Designing a minibinder for an Aeromicrobium oxidase family protein

The binder covers a surface where a helix, several strands and their neighboring loops bring aromatic and charged side chains together. The target is a pyridoxamine 5'-phosphate oxidase family protein from Aeromicrobium, possibly one domain of it. All structures and outcomes here are computed; none is measured.

Target sequence: MFRGPRASGWLRALRRTGTLGATSPREEVAMSDEGHIRELTAEECREYLTLARIGRIAFNGPDKIELIVANVAVPDPGHLLIRTEPDSVLALLAGEEPTPVAVETDHLDELYRWGWSLTVHGSARRASDEQLQQWQAREPQPWAPGERELYVVITIEQMAGRKVRAAKPS

Starting binder, helical and 82 residues long: MKKSFEEAKEEFLENYSEFKENPQLFKEFLKENFSDFTQEVFDDYLDSLDDDVKDKIFFALLKYFPDGSEEFYKKFLEFLKQ

Predicted starting complex, target first:
Amino acid sequence: MFRGPRASGWLRALRRTGTLGATSPREEVAMSDEGHIRELTAEECREYLTLARIGRIAFNGPDKIELIVANVAVPDPGHLLIRTEPDSVLALLAGEEPTPVAVETDHLDELYRWGWSLTVHGSARRASDEQLQQWQAREPQPWAPGERELYVVITIEQMAGRKVRAAKPS
Amino acid sequence: MKKSFEEAKEEFLENYSEFKENPQLFKEFLKENFSDFTQEVFDDYLDSLDDDVKDKIFFALLKYFPDGSEEFYKKFLEFLKQ
Repeated sequence: MFRGPRASGWLRALRRTGTLGATSPREEVAMSDEGHIRELTAEECREYLTLARIGRIAFNGPDKIELIVANVAVPDPGHLLIRTEPDSVLALLAGEEPTPVAVETDHLDELYRWGWSLTVHGSARRASDEQLQQWQAREPQPWAPGERELYVVITIEQMAGRKVRAAKPS
Repeated sequence: MKKSFEEAKEEFLENYSEFKENPQLFKEFLKENFSDFTQEVFDDYLDSLDDDVKDKIFFALLKYFPDGSEEFYKKFLEFLKQ
């Protein structure tokens, strides 16, 4: 993230954030100069998604809700691609039938208090050989030694995001 | 001589679509406009900008300097000095 050694002129004093004014995610939440949260447009979400490198994938496991961190690629605007191993928890998503998932990805600059987050809702299944062939150059880097690799594709059905800025100290 | 803050902003906005897709063009823009900037001058420049412009600058910087950490400014300033 961005860092500045100066506290003067560029940084503003922190103050408490304003009260949230909307009851639904459709309205931008306006706050005082001390902090701002706003909803991203669909185009902004698509752009910020191209910056994603790590995702947090949530889904219903057999006994509990699972939340797994994984490297994520965006091989085209409608899909996320995850590489995993057959004996991993993520392998539960590599079935022939779709499984509902949510994926979160974000970035936060602690110095400038600038950040964004995206939430994707969609369905996960095993990536087809045809999809993988089409996307070869966009796969996440492998971390596992073996050649028994399993790819999960997530079809994006909904995406929403937020932009966050805090007031800088004066 | 270097451009003013306003001239640099206008050039950035005029070329933002290309900068998003062409990392060398964006890096050359940064060198041309900010090579003599100290940390303090660059922070003053950012503070002079509207929020929408700052968002675009941070998006572009994060795209090409993705390890955005405490070291981001050091990497960025070193790049500008090259």

Each variant is made from the best design so far and compared with it. Substituted residues and numbered helices always belong to the binder.

Problem: What follows from aspartate in place of Glu40, leucine in place of Tyr45, serine in place of Asp51 and valine in place of Phe59?

Solution: The variant ranks lower, with no reliable pose. In the starting design, helix 4 supplies Asp51, salt-bridged to target Arg165, and Phe59, resting on target Glu47, Tyr48 and Leu51. Losing charge and bulk there may explain the result, though the substitutions cannot be separated.

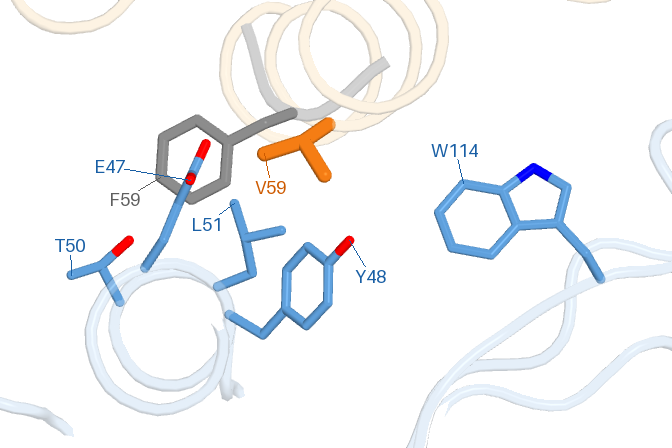
Valine in place of Phe59 near target Tyr48 and Leu51, with the old side chain gray, the new orange and the target blue. Only one of the repeated predictions is pictured each time, with dashes for its possible hydrogen bonds; only those that persist from model to model count as bonds in the text.

Problem: How about asparagine in place of Gln39, glutamate in place of Asp47, phenylalanine in place of Leu62 and leucine in place of Tyr73?

Solution: These are expected to hurt, and the placement becomes uncertain. Gln39 ordinarily hydrogen-bonds to the backbone of target Arg3, and Tyr73 to target Tyr112. Leu62 lies against target Leu51, His107 and Trp114, where a ring might crowd.

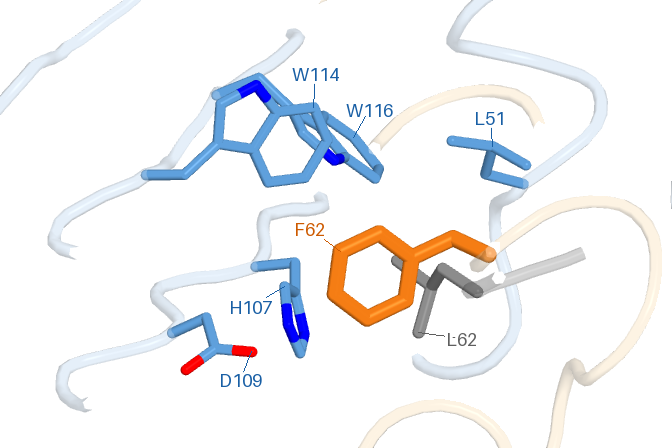
Phenylalanine in place of Leu62 near target His107 and Trp114.

Problem: What about isoleucine in place of both Leu61 and Asp67, glutamate in place of Lys63 and threonine in place of Glu70?

Solution: The set is computed to be unfavorable, without a dependable pose. Only Lys63, in helix 4, has a substantial contact to lose, with target Leu51. The contacts leave the cause unclear.

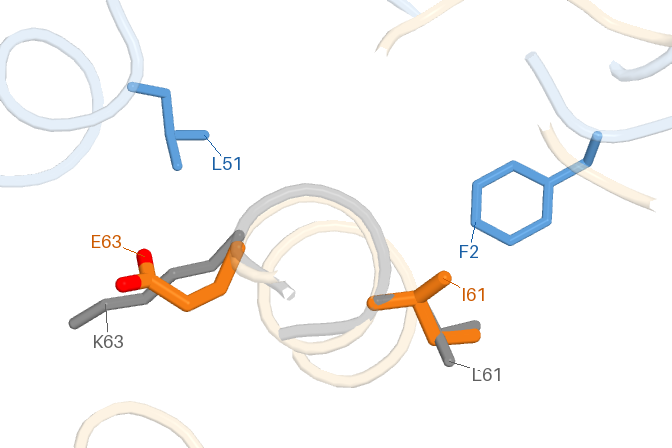
Glutamate in place of Lys63 and isoleucine in place of Leu61, overlaid on the earlier pose with target Phe2 and Leu51.

Problem: What comes of glutamate in place of Gln39, proline in place of Val41, tyrosine in place of Phe58 and aspartate in place of Leu62?

Solution: They are predicted to impair binding, and no clear arrangement emerges. Proline could disrupt helix 3, while aspartate might bury a charge where Leu62 meets target Leu51 and Trp114.

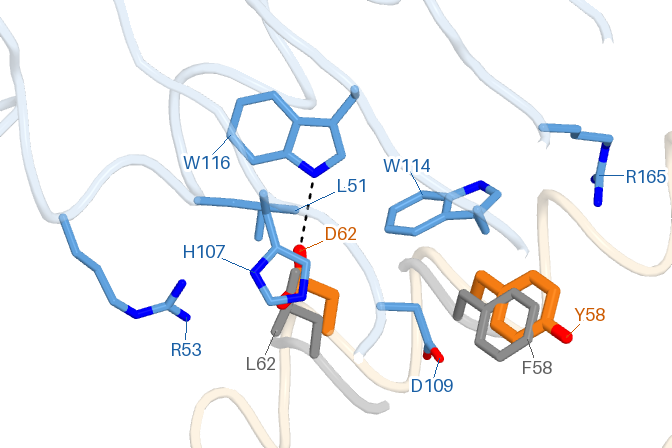
Aspartate in place of Leu62 and tyrosine in place of Phe58 near target His107 and Trp114.

Problem: How does the binder fare with isoleucine in place of Val41, leucine in place of Phe58, tyrosine in place of Lys63 and alanine in place of Ser69?

Solution: It ranks lower and cannot be placed reliably. Phe58, in helix 4, normally meets the rings of target Tyr112 and Trp114. Leucine may fit them less well, but no variant tests it alone.

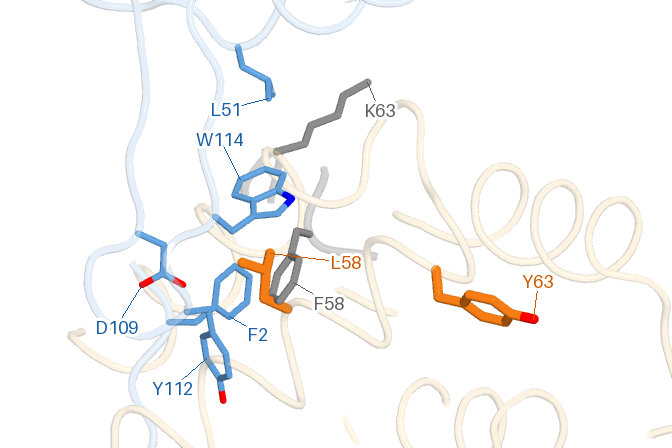
Leucine in place of Phe58 and tyrosine in place of Lys63, overlaid on the earlier pose with target Leu51, Tyr112 and Trp114.

Problem: What does tryptophan in place of Asp44 do?

Solution: It is expected to hurt, leaving the pose in doubt. Asp44, in helix 3, has no lasting target contact, so lost contacts offer no explanation.

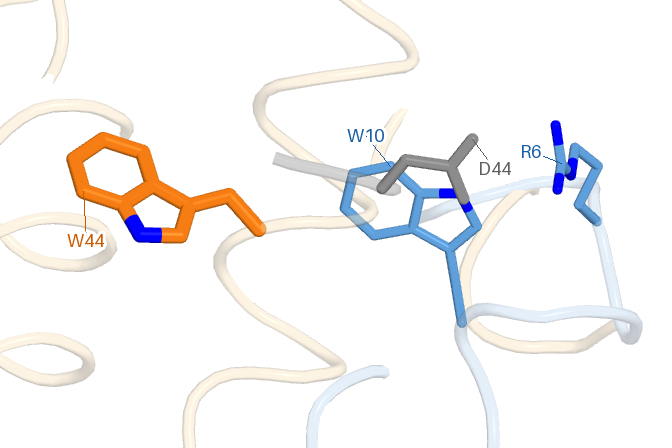
Tryptophan in place of Asp44, overlaid on the earlier pose with target Arg6 and Trp10.

Problem: What follows from leucine in place of Glu40, serine in place of Tyr45, alanine in place of Asp51 and tryptophan in place of Phe59?

Solution: This combination is computed to be unfavorable and yields no trustworthy pose. Alanine cannot form the salt bridge to target Arg165, and tryptophan may fit the target's helix less well than phenylalanine.

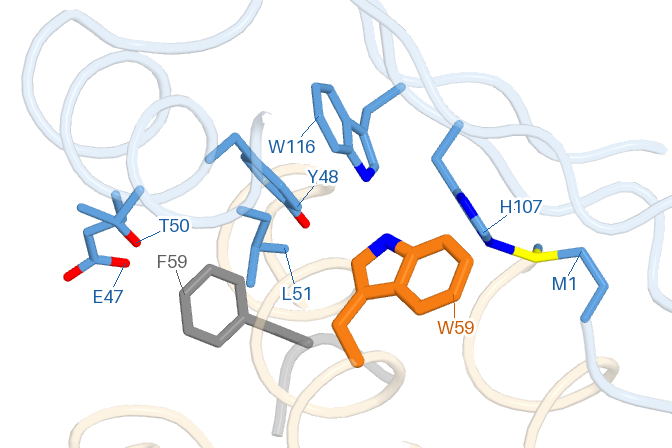
Tryptophan in place of Phe59, overlaid on the earlier pose with target Glu47, Tyr48 and Leu51.

Problem: How about glutamine in place of Asp44?

Solution: It ranks about level and is not kept. The pose shifts, but neither side chain steadily touches the target. The charge here appears dispensable, so tryptophan's cost may reflect its bulk or hydrophobicity.

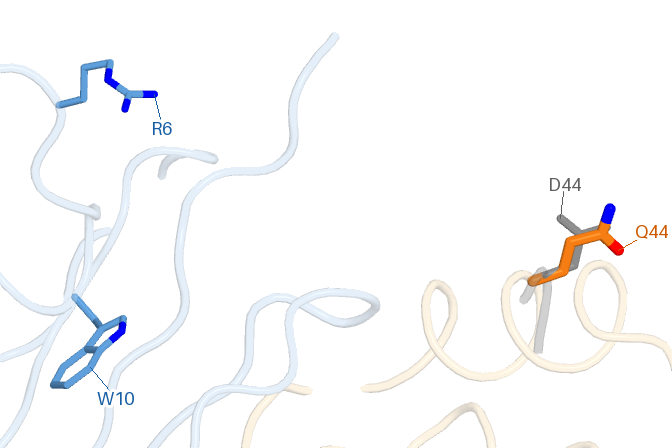
Glutamine in place of Asp44 with target Arg6 and Trp10.

Problem: What does threonine in place of Asp55 do?

Solution: It is predicted to impair binding, and the binder has no settled position. From helix 4, Asp55 forms salt bridges with target Arg38, Lys163 and Arg165 and a hydrogen bond with target Trp114. Neutral threonine presumably cannot satisfy this positive cluster.

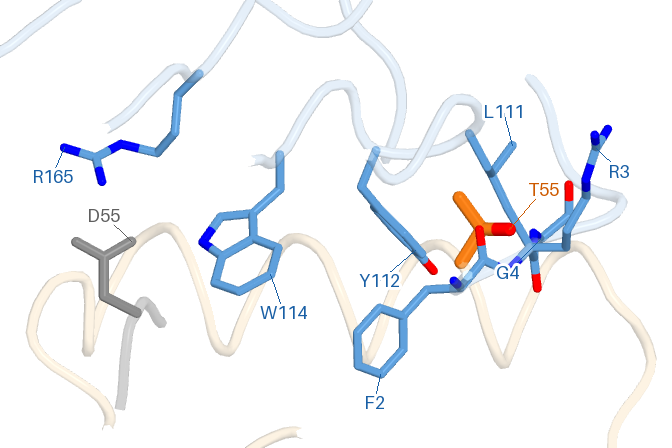
Threonine in place of Asp55, overlaid on the earlier pose with target Trp114 and Arg165.

Problem: What about tryptophan in place of Asp67?

Solution: The ranking is essentially unchanged, so the starting design stays. Although the pose moves, this loop position makes no persistent target contact with either residue.

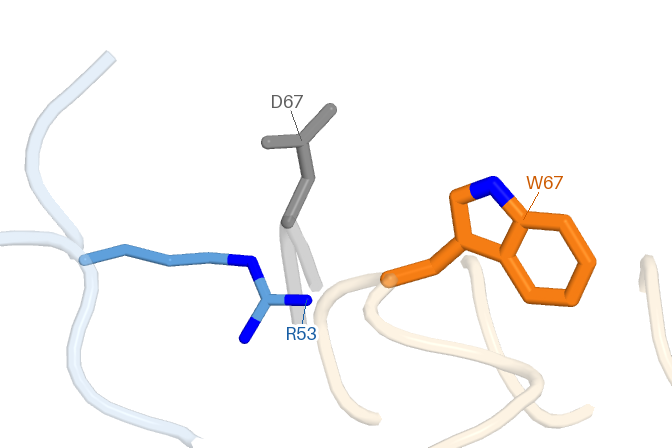
Tryptophan in place of Asp67 with target Arg53.

Problem: What comes of asparagine in place of Leu62?

Solution: The variant ranks higher and becomes the best design so far. Asn62 retains leucine's contacts with target Leu51, His107 and Trp114 and adds a hydrogen bond to target Trp116. As the pose shifts, binder Ser69 gains a backbone hydrogen bond with target Asp109 and settles against target Tyr112. Histidine and tryptophan carry polar ring nitrogens, which may be why a neutral amide suits this site.

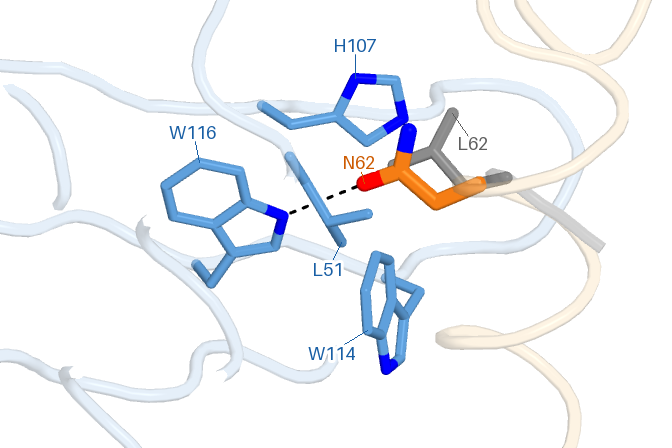
Asparagine in place of Leu62 among target Leu51, His107, Trp114 and Trp116.

Problem: What follows from lysine in place of Asp47, phenylalanine in place of both Asp55 and Asn62, and glutamate in place of Ser69?

Solution: The variant ranks far lower, with no reliable pose. It removes the charge facing the target's positive cluster, the amide bonded to target Trp116 and the serine bonded to target Asp109. Glutamate might also repel that aspartate.

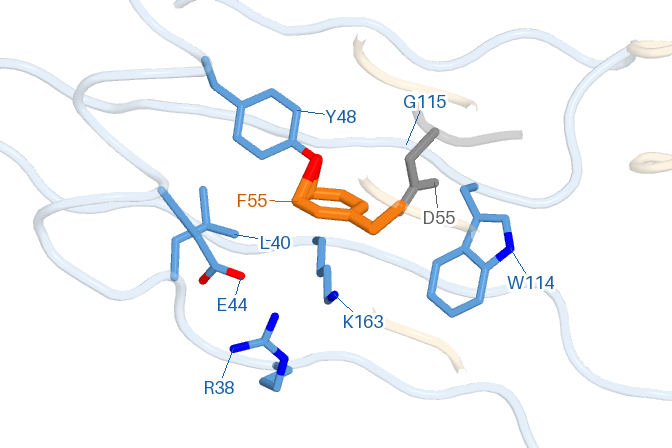
Phenylalanine in place of Asp55 near target Arg38, Trp114 and Lys163.

Problem: How about methionine in place of Lys54, serine in place of Asp55, leucine in place of Phe72 and phenylalanine in place of Tyr73?

Solution: Together they are computed to be unfavorable. In a shifted pose, Met54, Leu72 and Phe73 lie against target Arg165, Tyr112 and Leu111, respectively. Ser55 hydrogen-bonds to target Arg38 and Lys163, but the aspartate's salt bridges are gone. That loss may outweigh the new contacts, consistent with the threonine result.

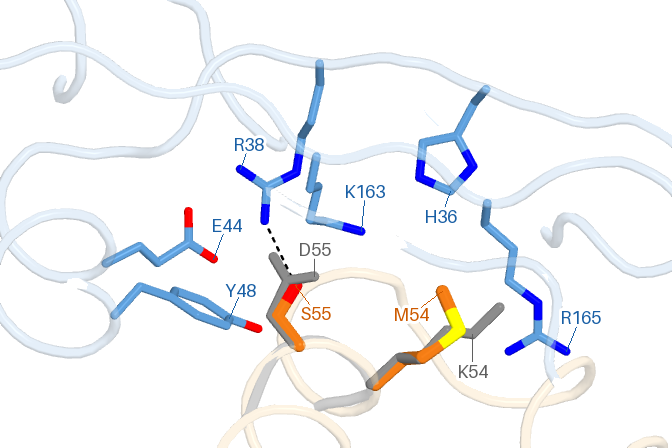
Serine in place of Asp55 and methionine in place of Lys54 near target Arg38, Lys163 and Arg165, with the old binder overlaid on the new pose.

Problem: What about proline in place of Asp51 and leucine in place of each of Phe59, Phe72 and Tyr73?

Solution: These are predicted to impair binding greatly, and the placement is unresolved. Proline removes a salt bridge to target Arg165 and may distort helix 4, while Phe59's ring no longer covers the target's helix. Their separate effects are unknown.

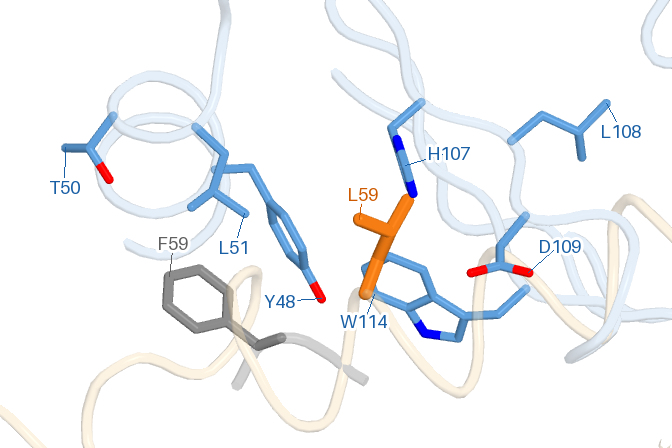
Leucine in place of Phe59, overlaid on the earlier pose with target Tyr48 and Leu51.

Problem: What comes of lysine in place of Glu11, glutamate in place of Asp51, glutamine in place of Lys54 and isoleucine in place of Ala60?

Solution: The variant ranks far higher and becomes the best design so far. Glu51 keeps the salt bridge to target Arg165 and adds a backbone hydrogen bond with it, plus a hydrogen bond to target His36. Gln54 also hydrogen-bonds to that arginine, whereas Lys54 has no steady partner. The pose shifts, bringing binder Glu70 onto target Leu111 and taking Asn62 off target Trp114. Longer reach and less positive charge at this end of helix 4 plausibly help. Lys11 and Ile60 make no lasting target contact, but their share cannot be excluded.

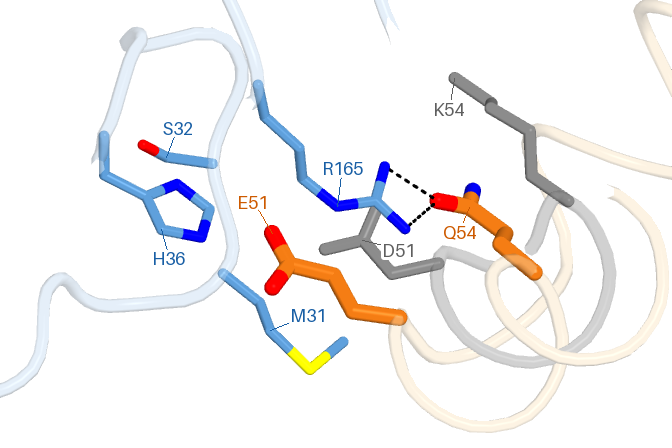
Glutamate in place of Asp51 and glutamine in place of Lys54 near target His36 and Arg165.

Problem: What does asparagine in place of Gln54 do?

Solution: It is computed to be roughly neutral, and Gln54 stays. The shorter amide only grazes target Arg165, and binder Pro66 loses a backbone hydrogen bond with target Arg53. Glutamine's hydrogen bond therefore seems unlikely to be the main source of the preceding gain.

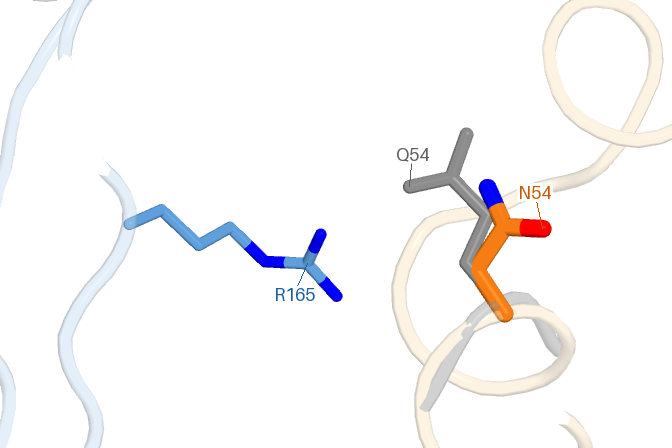
Asparagine in place of Gln54 beside target Arg165.

The best design overall carries Lys11, Glu51, Gln54, Ile60 and Asn62. It ranks far higher than the start, and its interface is predicted with confidence.

Final binder: MKKSFEEAKEKFLENYSEFKENPQLFKEFLKENFSDFTQEVFDDYLDSLDEDVQDKIFFILNKYFPDGSEEFYKKFLEFLKQ

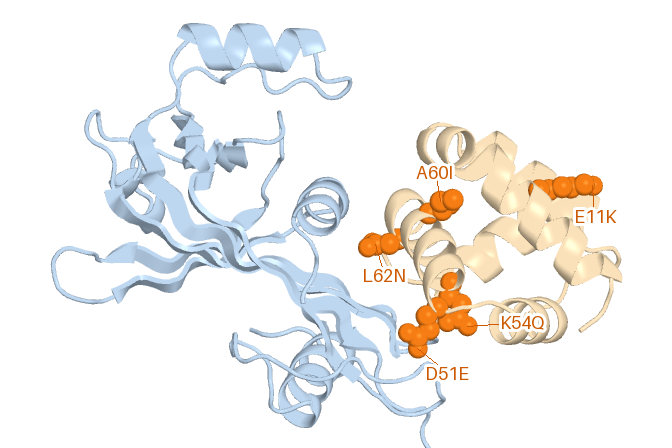
The final complex, with the target pale blue, the binder pale orange and side chains that differ from the start as orange spheres.

The predictions favor an interface built on helix 4. Single substitutions support aspartate at binder position 55, facing target Arg38, Lys163 and Arg165, and asparagine at 62, hydrogen-bonded to target His107 and Trp116. Grouped substitutions suggest glutamate at 51, with either amide at 54, and retaining phenylalanine at 58 against target Tyr112 and Trp114 and at 59 against the target's helix. In helix 5, Ser69 and Tyr73 add packing and hydrogen bonds along the target's loop from Asp109 to Tyr112. The predictions advise against removing the charge at binder position 55, against tryptophan at 44 and, less certainly, against proline within helices or phenylalanine or aspartate at 62.